Reading an antibody interface on an acidic strand surface

The target is a VOC domain-containing protein, and the sequence shown may be only one domain of it. The binder is an antibody Fv, made of a heavy (VH) and a light (VL) variable domain. Every structure and outcome below is computed by a prediction model, and none has been tested at the bench.

The chemical problem is one of charge. The site lies mostly on strands and is crowded with acids: Glu32, Glu33, Asp34, Glu36 and Glu44. Arg16, on a helix, is a basic exception at one side, and Trp7, Leu51 and Leu53 form a greasy patch. A binder must answer the acids, respect the arginine and cover the patch. In the starting design, VL faces Arg16 and the run from Glu33 to Ala35, while VH covers Glu32, Glu44 and the greasy patch.

Binder residues carry the label VH or VL; unlabelled residues belong to the target. Numbering runs sequentially along each chain, not by an antibody scheme. The template is the best design so far, and each trial is compared with it.

Target sequence: MASTWDWLVVDCANPRALAEFWSRVLNFKILEEDAESVSLGMDEGTFPKILFLRTPDPKTGKNRLHLDLTPDDQAAEVERICALGARRVDIGQGEQSWVVLADPEGNEFCVLRGQGG
Starting design: VH: DVQLQESGPSLVKPSQTLSLTCSVTGDSVTSHTSSWIRKFPGNRLEYMGYVRPVGIIYYNPSLKSRISITRDTSKNQYYLDLNSVTTEDTATYYCANGLLGYWGQGTLVTVSA VL: DIVLTQSPATLSVTPGNSVSLSCRASQSVEDYLHWYQQKSHESPRLLIKYANKLDSGIPSRFSGSGSGTDFTLSINSVETEDFGMYFCQQSNSAPFTFGGGTKLEIK

Predicted structure:
Amino acid sequence: MASTWDWLVVDCANPRALAEFWSRVLNFKILEEDAESVSLGMDEGTFPKILFLRTPDPKTGKNRLHLDLTPDDQAAEVERICALGARRVDIGQGEQSWVVLADPEGNEFCVLRGQGG
Amino acid sequence: DVQLQESGPSLVKPSQTLSLTCSVTGDSVTSHTSSWIRKFPGNRLEYMGYVRPVGIIYYNPSLKSRISITRDTSKNQYYLDLNSVTTEDTATYYCANGLLGYWGQGTLVTVSA
Amino acid sequence: DIVLTQSPATLSVTPGNSVSLSCRASQSVEDYLHWYQQKSHESPRLLIKYANKLDSGIPSRFSGSGSGTDFTLSINSVETEDFGMYFCQQSNSAPFTFGGGTKLEIK
Repeated sequence: MASTWDWLVVDCANPRALAEFWSRVLNFKILEEDAESVSLGMDEGTFPKILFLRTPDPKTGKNRLHLDLTPDDQAAEVERICALGARRVDIGQGEQSWVVLADPEGNEFCVLRGQGG
Repeated sequence: DVQLQESGPSLVKPSQTLSLTCSVTGDSVTSHTSSWIRKFPGNRLEYMGYVRPVGIIYYNPSLKSRISITRDTSKNQYYLDLNSVTTEDTATYYCANGLLGYWGQGTLVTVSA
Repeated sequence: DIVLTQSPATLSVTPGNSVSLSCRASQSVEDYLHWYQQKSHESPRLLIKYANKLDSGIPSRFSGSGSGTDFTLSINSVETEDFGMYFCQQSNSAPFTFGGGTKLEIK
């Protein structure tokens, strides 16, 4: 039997602030929150979910795992996500069809070229 | 509907281990934080500990050497073991889920010789 | 440990009147402060979460305010079913802690 992927765990300095950013990017709900931990999901019963956990450890290099997001319109979505607190970053990717952003805590992720249905 | 139900002994002798089960229906024990709380005579509440959805466990330091919280996801249950009990552990024990929005009905455990 | 001090310990009120219950934290809990009601022979019931957010199904006569160290639960026009114990609880720092409670009783 194979495993089921249920949770993505993101270590961070400020779980609330980072979870609020990602809840707006993904249109996910905050399911449970205290000062040490915030969980996100589409709803209470739907997996996978995301858990933001407080850590004292700083980020010291580029992430080796990252999310890829597929938008309806790449340019509009990049503008929207940056207005929420992301920034464009150059991690050596060169010119590509995807855009590399960093979240408010510097975690890199990609916004792919949108594909209409 | 989410429902929680505590089960276990109502009487435990000093120095023994108090073992309780929380059975959960209507939700998975892996969806929300699963907690144990107790209420002493005189209406004082104590947060004993929890297990987070991903399995991270926290114990109140006042109980750390005596408490164990475990779960069985296949049975949708979680458990409390409290070792070396004394009469001061006499309380109503609750299991609760999420931001403590769902509580079991509570089970009174008396520790007496 | 963060100590939550509730006052008054007992509050006597005639139904129809409004009351406010206080919870003071020994250090800031931001808005990670929650209010519970417990009636005789019942389990605690979540009323207010994150200082001021009404839980689903809770009557609108309940409201919460405050942040940091000073928090208030208000009951507008107390009804007979509101009598019982009220507890605050913080989830800002483990161990999570409860206040000592306020008993709301009929005058």

Trial 1. Two VL replacements are made: Tyr32 to His and Ser91 to Asp. Tyr32 hydrogen-bonds to Arg16 and Glu33 and lies against both, as well as Asp34 and Ala35. Ser91 rests on Asp34 and shares a backbone-to-backbone hydrogen bond with Ala35. Following these replacements, this binder is predicted to bind the target much less tightly, so the template stands. The model cannot place the new side chains reliably. One likely problem is that Asp91 brings a negative charge towards Asp34, but the pair cannot be separated here.

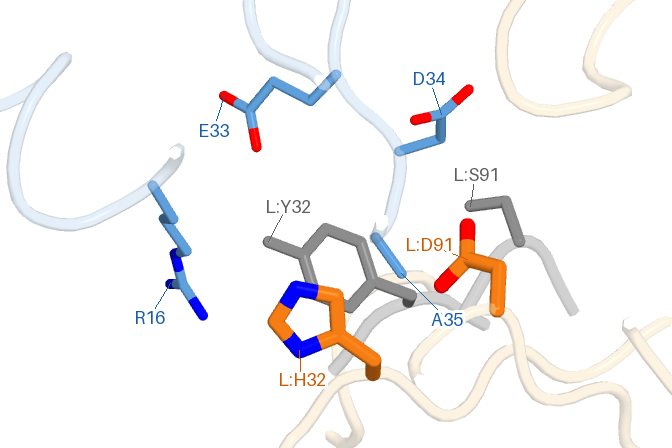
VL Tyr32 to His and Ser91 to Asp near target residues Arg16, Glu33, Asp34 and Ala35, with old side chains in gray, new ones in orange and the target in blue. Each close-up shows one of several predicted models, with close polar atoms joined by dashes; the discussion ignores those that don't recur across predictions.

Trial 2. VL Tyr50 to Lys is the only replacement. The tyrosine side chain hydrogen-bonds to the backbone of Glu33 and lies against that residue. The Lys50 variant is predicted to show stronger binding than the template, and it becomes the new template. Lys50 stays against Glu33 and forms a salt bridge with it, though it also sits near the like-charged Arg16. The attraction to Glu33 probably outweighs that repulsion.

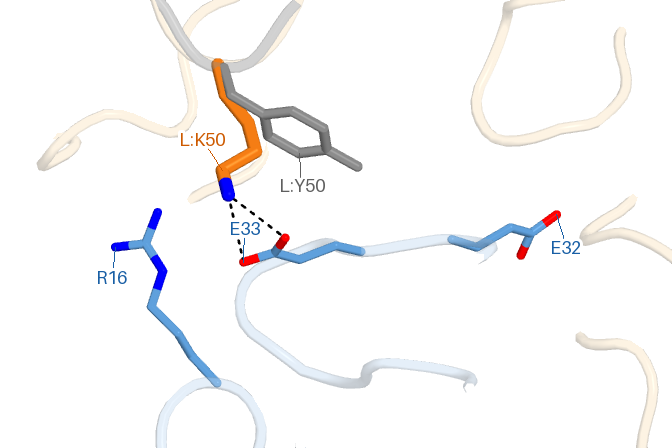
VL Tyr50 to Lys beside target residues Arg16, Glu32 and Glu33.

Trial 3. VH Val54 to Pro is paired with VL Ser91 to Leu. Val54 covers Trp7 and Leu51; Ser91 keeps its backbone bond to Ala35. What this double variant does to predicted binding, relative to the template, is essentially nothing, and it is not carried forward. Pro54 still covers Trp7 but exchanges Leu51 for Val9. Leu91 keeps the backbone bond and leans on Asp34. Proline is nonpolar like valine, which may be why the greasy patch tolerates it.

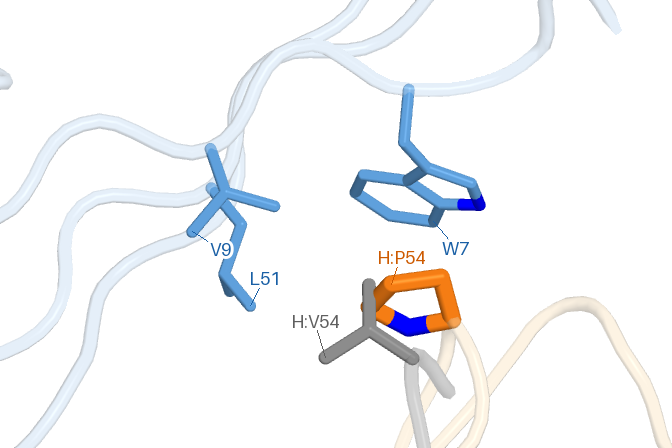
VH Val54 to Pro over target residues Trp7, Val9 and Leu51.

Trial 4. VH Arg52 to Val is tested alone. The arginine forms a salt bridge with Asp34 and a hydrogen bond with Ser37. Against the target, the Val52 variant is predicted to perform far worse than the template, which is kept. No trustworthy placement emerges for the valine. An uncharged, nonpolar side chain cannot replace the salt bridge, and that is the likely reason.

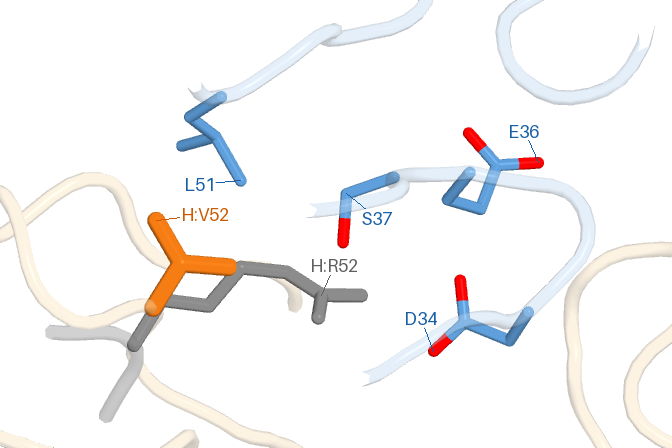
VH Arg52 to Val near target residues Asp34, Glu36, Ser37 and Leu51.

Trial 5. VH Thr33 to Ile and VL Ser91 to Ile are made together. Thr33 hydrogen-bonds to Glu32 twice, once through its backbone and once through its side chain. Ser91 holds its backbone bond to Ala35. Following these replacements, this binder is expected to bind the target less tightly, and the template is unchanged. The new contacts are too uncertain to read. Isoleucine's side chain cannot hydrogen-bond to Glu32, a plausible cost, but Ile91 may share the blame.

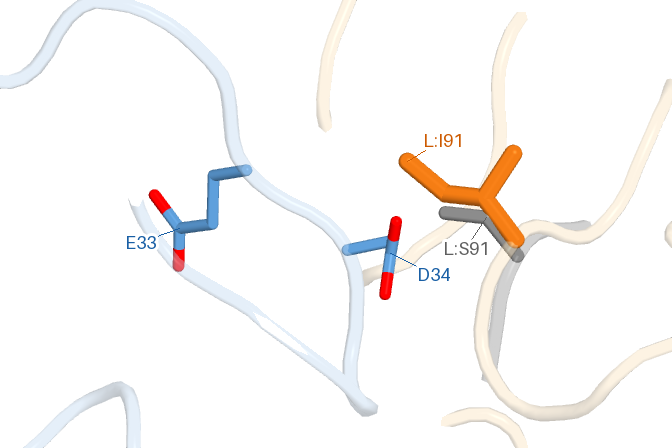
VL Ser91 to Ile near target residues Glu33 and Asp34.

Trial 6. Three replacements arrive together: VH Asp27 to Tyr, VH His32 to Arg and VL Tyr32 to Trp. Asp27 sits near Glu44, acid facing acid. VH His32 lies against Glu44, while VL Tyr32 covers Arg16, Glu33, Asp34 and Ala35 and hydrogen-bonds to Glu33. The triple variant is expected to show stronger binding than the template, and all three changes are carried forward. Arg32 gains a salt bridge with Glu44, Tyr27 touches that residue only lightly, and Trp32 covers the same four residues without the hydrogen bond. The VH Thr30 backbone also bonds to Trp7. Better charge matching at Glu44 is a likely contributor, but no single change can claim the gain.

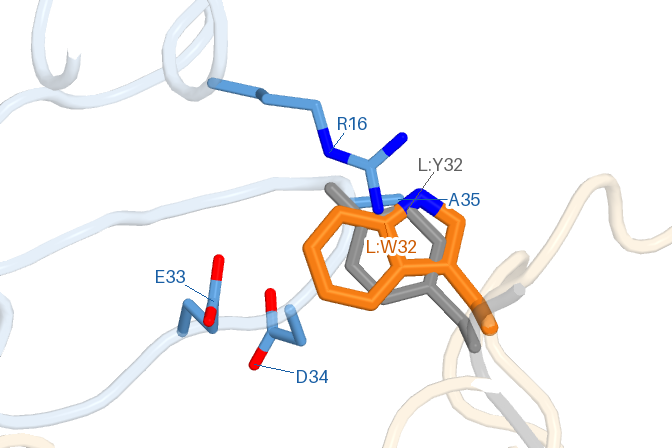
VL Tyr32 to Trp against target residues Arg16, Glu33, Asp34 and Ala35.

Trial 7. VH Arg52 to Tyr is the sole replacement. The arginine pairs with Asp34 and lies against Ser37. What the Tyr52 variant does to predicted binding, relative to the template, is reduce it, so Arg52 stays. Tyrosine still reaches Ser37 but has no salt bridge, and VH Ile56 loses its contact with Leu53. The missing positive charge probably matters most.

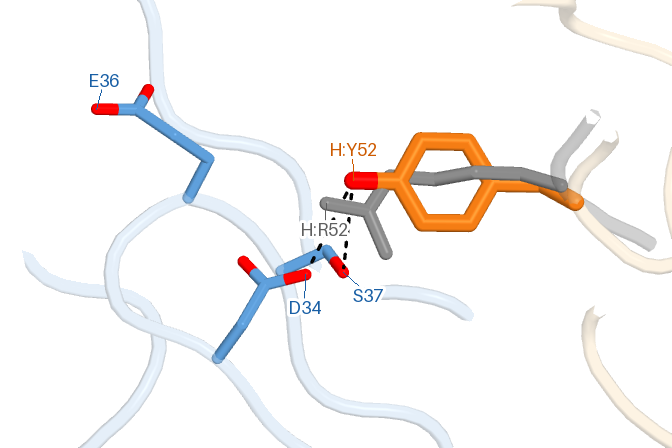
VH Arg52 to Tyr near target residues Asp34, Glu36 and Ser37.

Trial 8. Three VH replacements are combined: Thr33 to Val, Arg52 to Ser and Leu100 to Asn. Thr33 makes its two hydrogen bonds to Glu32, Arg52 its salt bridge with Asp34, and Leu100 lies against Glu32. Against the target, the triple variant is predicted to perform far worse than the template, which remains in place. The model gives no dependable position for the new side chains. Serine's lack of charge at 52 is a reasonable suspect, though the three effects are entangled.

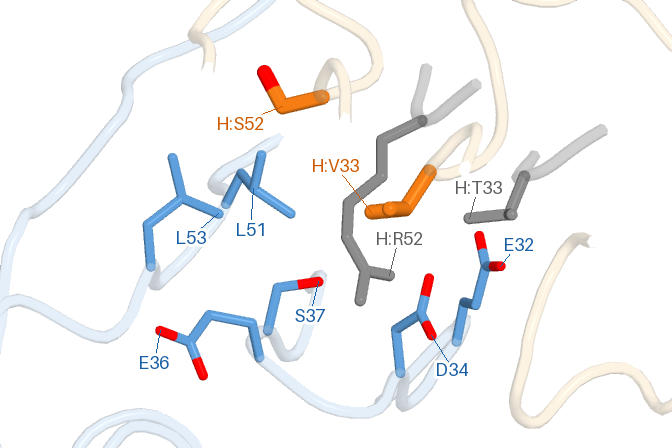
VH Arg52 to Ser and Thr33 to Val near target residues Glu32, Asp34, Glu36, Ser37, Leu51 and Leu53.

Trial 9. VH Leu99 to His is joined by VL Lys50 to Asn. Leu99 only grazes Glu33 and Asp34, whereas Lys50 lies against Glu33 and forms a salt bridge with it. Following these replacements, this binder is predicted to bind the target more tightly, and both enter the template. Yet the visible contacts are thin: His99 skims Glu32, and Asn50 lightly meets Arg16 and Glu33. The salt bridge is gone, and the contacts do not explain the gain.

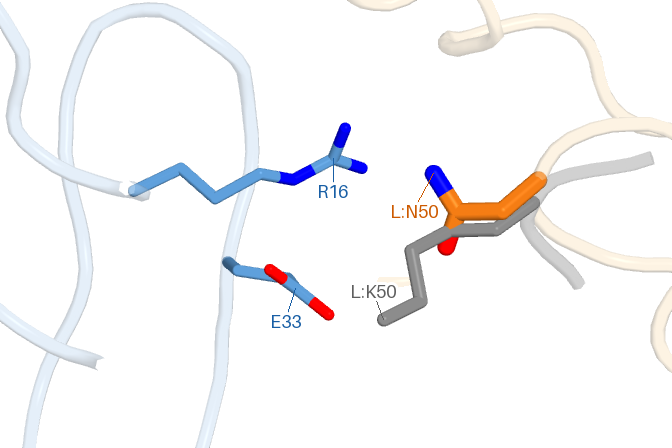
VL Lys50 to Asn beside target residues Arg16 and Glu33.

Trial 10. Two neighbouring VL residues change: Ser91 to Tyr and Asn92 to Asp. Ser91 touches Asp34 and keeps its backbone bond to Ala35; Asn92 makes slight contact with Ala35 and Arg54. The double variant is predicted to show weaker binding than the template, so neither change is kept. Tyr91 retains both contacts of the serine, and the Asp92 backbone bonds to Arg54. VH Tyr50 and Arg52 even gain polar contacts with Glu36. The contacts therefore offer no explanation for the loss.

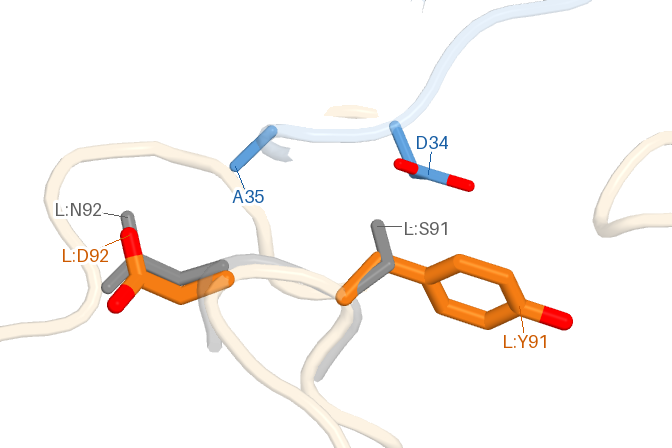
VL Ser91 to Tyr and Asn92 to Asp near target residues Asp34 and Ala35.

Trial 11. The same two VL replacements, Ser91 to Tyr and Asn92 to Asp, are joined by VL Phe96 to Trp. In the template, Phe96 rests on Asp34, and the other two residues make the contacts just described. What this triple variant does to predicted binding, relative to the template, is reduce it, and the template holds. Tyr91 and Trp96 both touch Asp34, but the backbone bond to Ala35 disappears, as does one from VL Ala94 to Glu36. Losing those bonds may contribute; the individual effects remain unresolved.

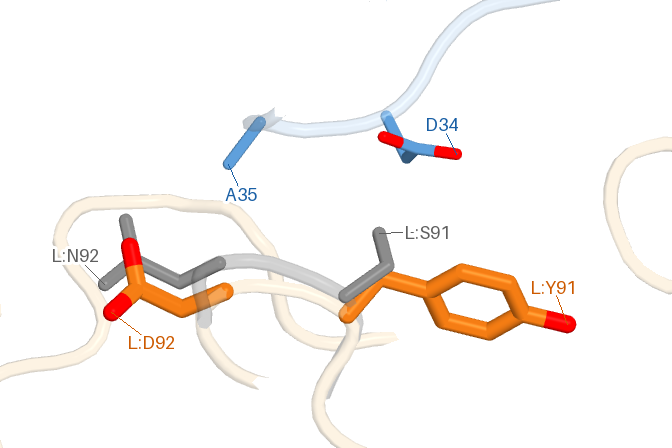
VL Ser91 to Tyr and Asn92 to Asp near target residues Asp34 and Ala35, in the variant that also carries Trp96.

Trial 12. VL Asp31 to Asn is tested alone. The aspartate forms a salt bridge with Arg16. Against the target, the Asn31 variant is predicted to perform on par with the template, and Asp31 is retained. Asparagine hydrogen-bonds to Arg16 instead, and VL Asn50 gains a hydrogen bond to Glu33. A polar, uncharged partner seems sufficient for this arginine.

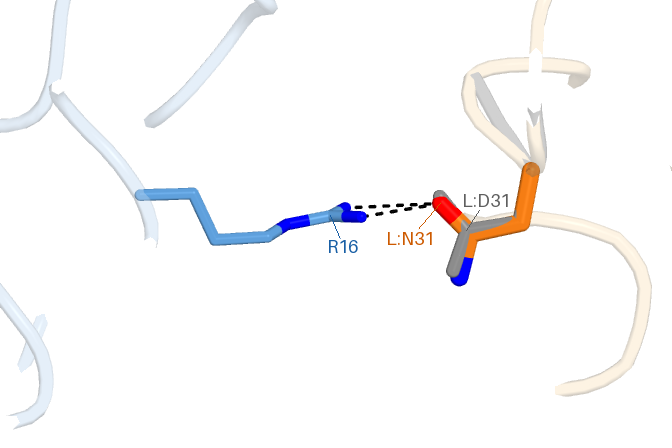
VL Asp31 to Asn facing target residue Arg16.

Trial 13. VL Ser91 to Tyr and VL Phe96 to Trp are paired, with Asn92 left alone. Both original residues touch Asp34, and Ser91 also has its backbone bond to Ala35. Following these replacements, this binder is expected to bind the target less tightly, so they are set aside. The original contacts survive, and VH Ser31 and Arg52 gain hydrogen bonds to the Glu44 backbone and to Ser37. The backbone bond from VL Ala94 to Glu36 is lost, but whether that accounts for the result is unclear.

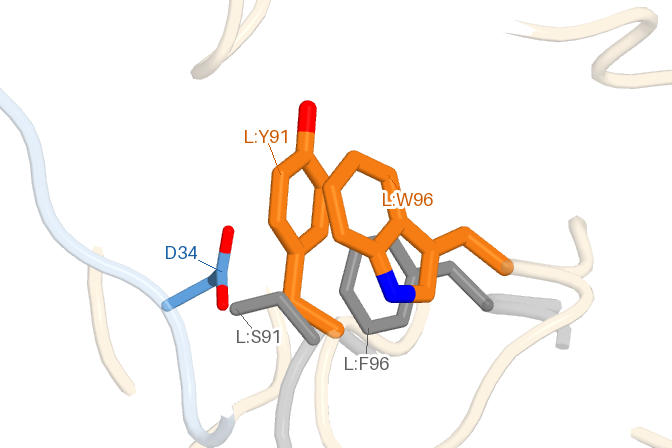
VL Ser91 to Tyr and Phe96 to Trp around target residue Asp34.

Trial 14. The replacements are VH Thr30 to Arg, VH Tyr50 to Glu and VL Asp31 to Lys. Thr30 grazes Trp7 and Phe47, Tyr50 grazes Glu36, and Asp31 pairs with Arg16. The triple variant is expected to show binding on par with the template, which is kept. Arg30 finds a salt bridge with Asp6 and lies against Phe47, while Glu50 and Lys31 make no stable contact. The new charge pair may offset the one lost at Arg16.

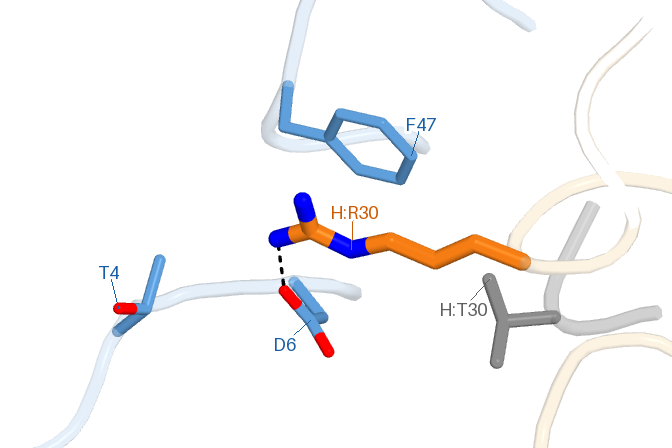
VH Thr30 to Arg near target residues Thr4, Asp6 and Phe47.

Trial 15. VH Leu100 to Lys is combined with VL Ser91 to Tyr. Leu100 has no stable target contact in the template; Ser91 has its usual ones with Asp34 and Ala35. What this double variant does to predicted binding, relative to the template, is improve it, and both changes are carried forward. Lys100 forms a salt bridge with Glu44, and its side chain hydrogen-bonds to the Leu31 backbone. Tyr91 reproduces the serine's contacts, while VH Tyr50 and Arg52 both engage Glu36. The added positive charge among acids is a likely contributor, though the pair is not separated.

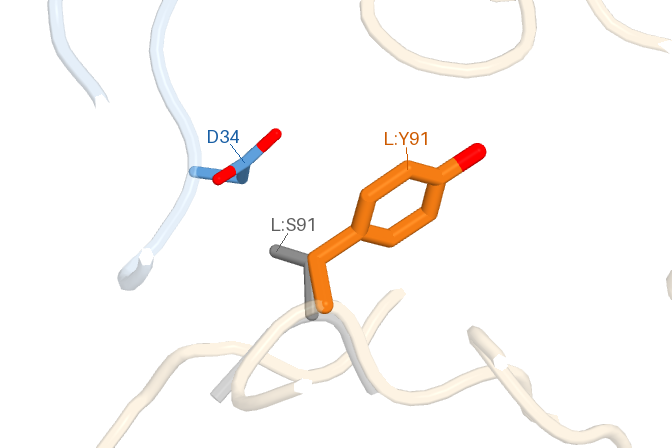
VL Ser91 to Tyr against target residue Asp34.

Trial 16. VH Tyr50 to Val and VL Ala94 to Thr are made together. Tyr50 hydrogen-bonds to Glu36, and Ala94 reaches the same residue through its backbone. Against the target, the double variant is predicted to perform worse than the template, which stays. Val50 makes no stable contact. Thr94 keeps the backbone bond and adds side-chain contact with Glu36, evidently without full compensation. Valine's inability to hydrogen-bond through its side chain is a plausible cause.

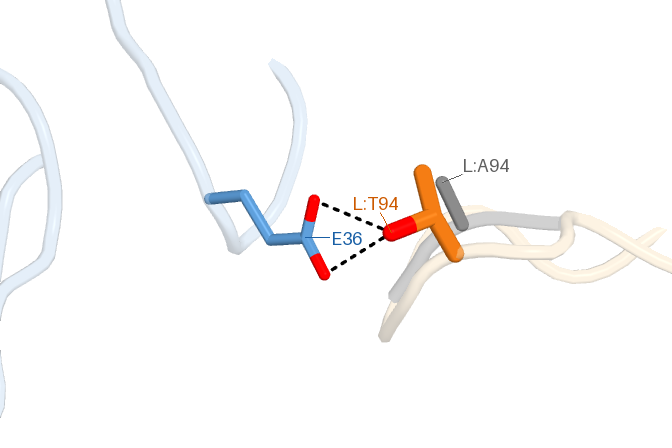
VL Ala94 to Thr beside target residue Glu36.

Trial 17. VH Lys100 to Leu and VL Trp32 to Tyr each restore an earlier residue. Lys100 holds Glu44 and the Leu31 backbone; Trp32 covers Arg16, Glu33, Asp34 and Ala35. Following these replacements, this binder is predicted to bind the target much less tightly, and the template is unchanged. Leu100 lies against Glu32, Tyr32 no longer covers Glu33, and VH Asn97 loses its hydrogen bond to Glu32. Loss of the lysine's charge probably hurts, but the smaller ring at VL 32 may too.

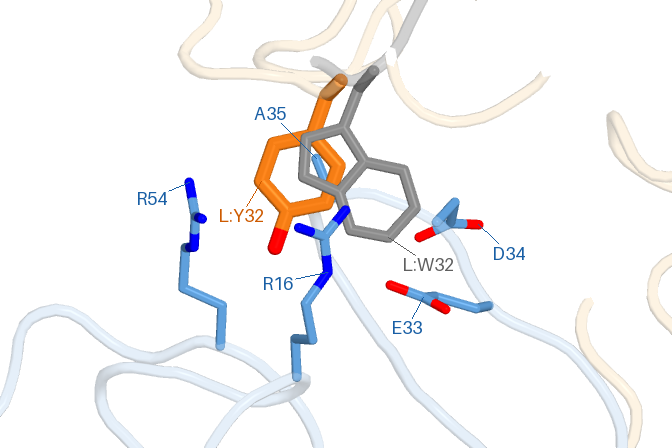
VL Trp32 to Tyr near target residues Arg16, Glu33, Asp34, Ala35 and Arg54.

Trial 18. VL Trp32 to His is made alone. The tryptophan spreads over Arg16, Glu33, Asp34 and Ala35. The His32 variant is predicted to show far weaker binding than the template, so Trp32 remains. The model does not settle on a reliable arrangement. Histidine's smaller, more polar ring probably cannot supply the same coverage.

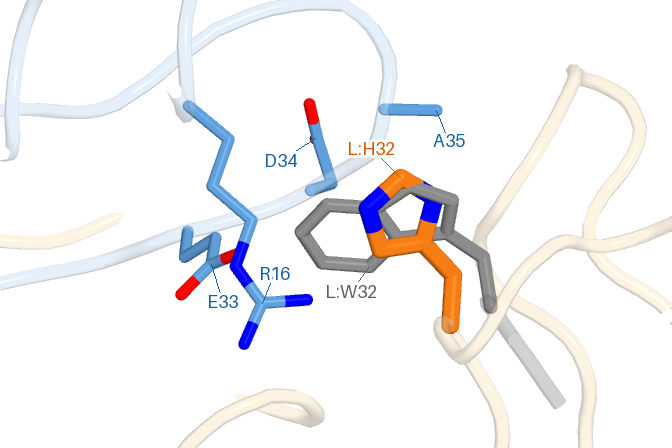
VL Trp32 to His near target residues Arg16, Glu33, Asp34 and Ala35.

The overall best is the design from trial 15, predicted to bind far better than the start. It carries VH Tyr27, Arg32, His99 and Lys100, and VL Trp32, Asn50 and Tyr91.

Final design: VH: DVQLQESGPSLVKPSQTLSLTCSVTGYSVTSRTSSWIRKFPGNRLEYMGYVRPVGIIYYNPSLKSRISITRDTSKNQYYLDLNSVTTEDTATYYCANGHKGYWGQGTLVTVSA VL: DIVLTQSPATLSVTPGNSVSLSCRASQSVEDWLHWYQQKSHESPRLLIKNANKLDSGIPSRFSGSGSGTDFTLSINSVETEDFGMYFCQQYNSAPFTFGGGTKLEIK

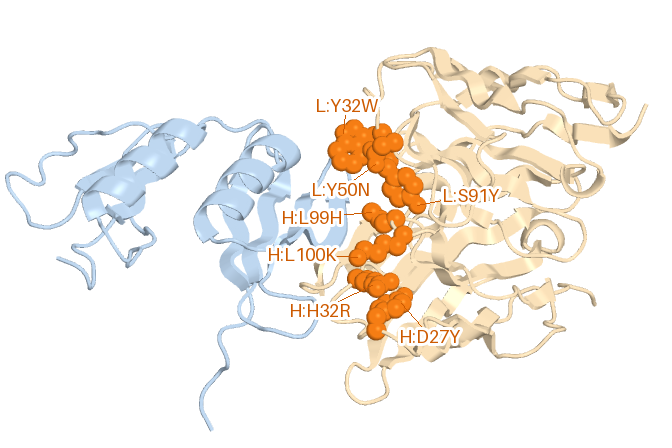
The whole final complex, with the target in pale blue, the binder in pale orange and the side chains that differ from the start as orange spheres.

What the predictions favor at this site is positive charge from VH. Arg52 is the clearest case: valine and tyrosine each score worse there on their own, and serine does so in company. Arg32 and Lys100 both pair with Glu44 and arrive in improved designs, though always alongside other changes. Thr33, with its hydrogen bonds to Glu32, is best left alone; isoleucine and valine appear only in combinations predicted to be worse.

On VL, position 32 wants a broad aromatic ring. Tryptophan is favored, and histidine is strongly disfavored even by itself. Position 31 can hold Asp or Asn opposite Arg16. Position 50 accepts Lys or Asn, with the reason for asparagine's success unresolved. Position 91 depends on its partners: tyrosine appears in both worse and better predicted designs, leucine is tolerated, and aspartate beside Asp34 looks risky.

Over the greasy patch, VH 54 should stay small and nonpolar, as valine or proline. The changes to avoid are those that strip positive charge from the acids or shrink the ring at VL 32. Asp92 and Trp96 on VL also appear only in combinations predicted to be worse, so caution is sensible there, but neither has been judged alone.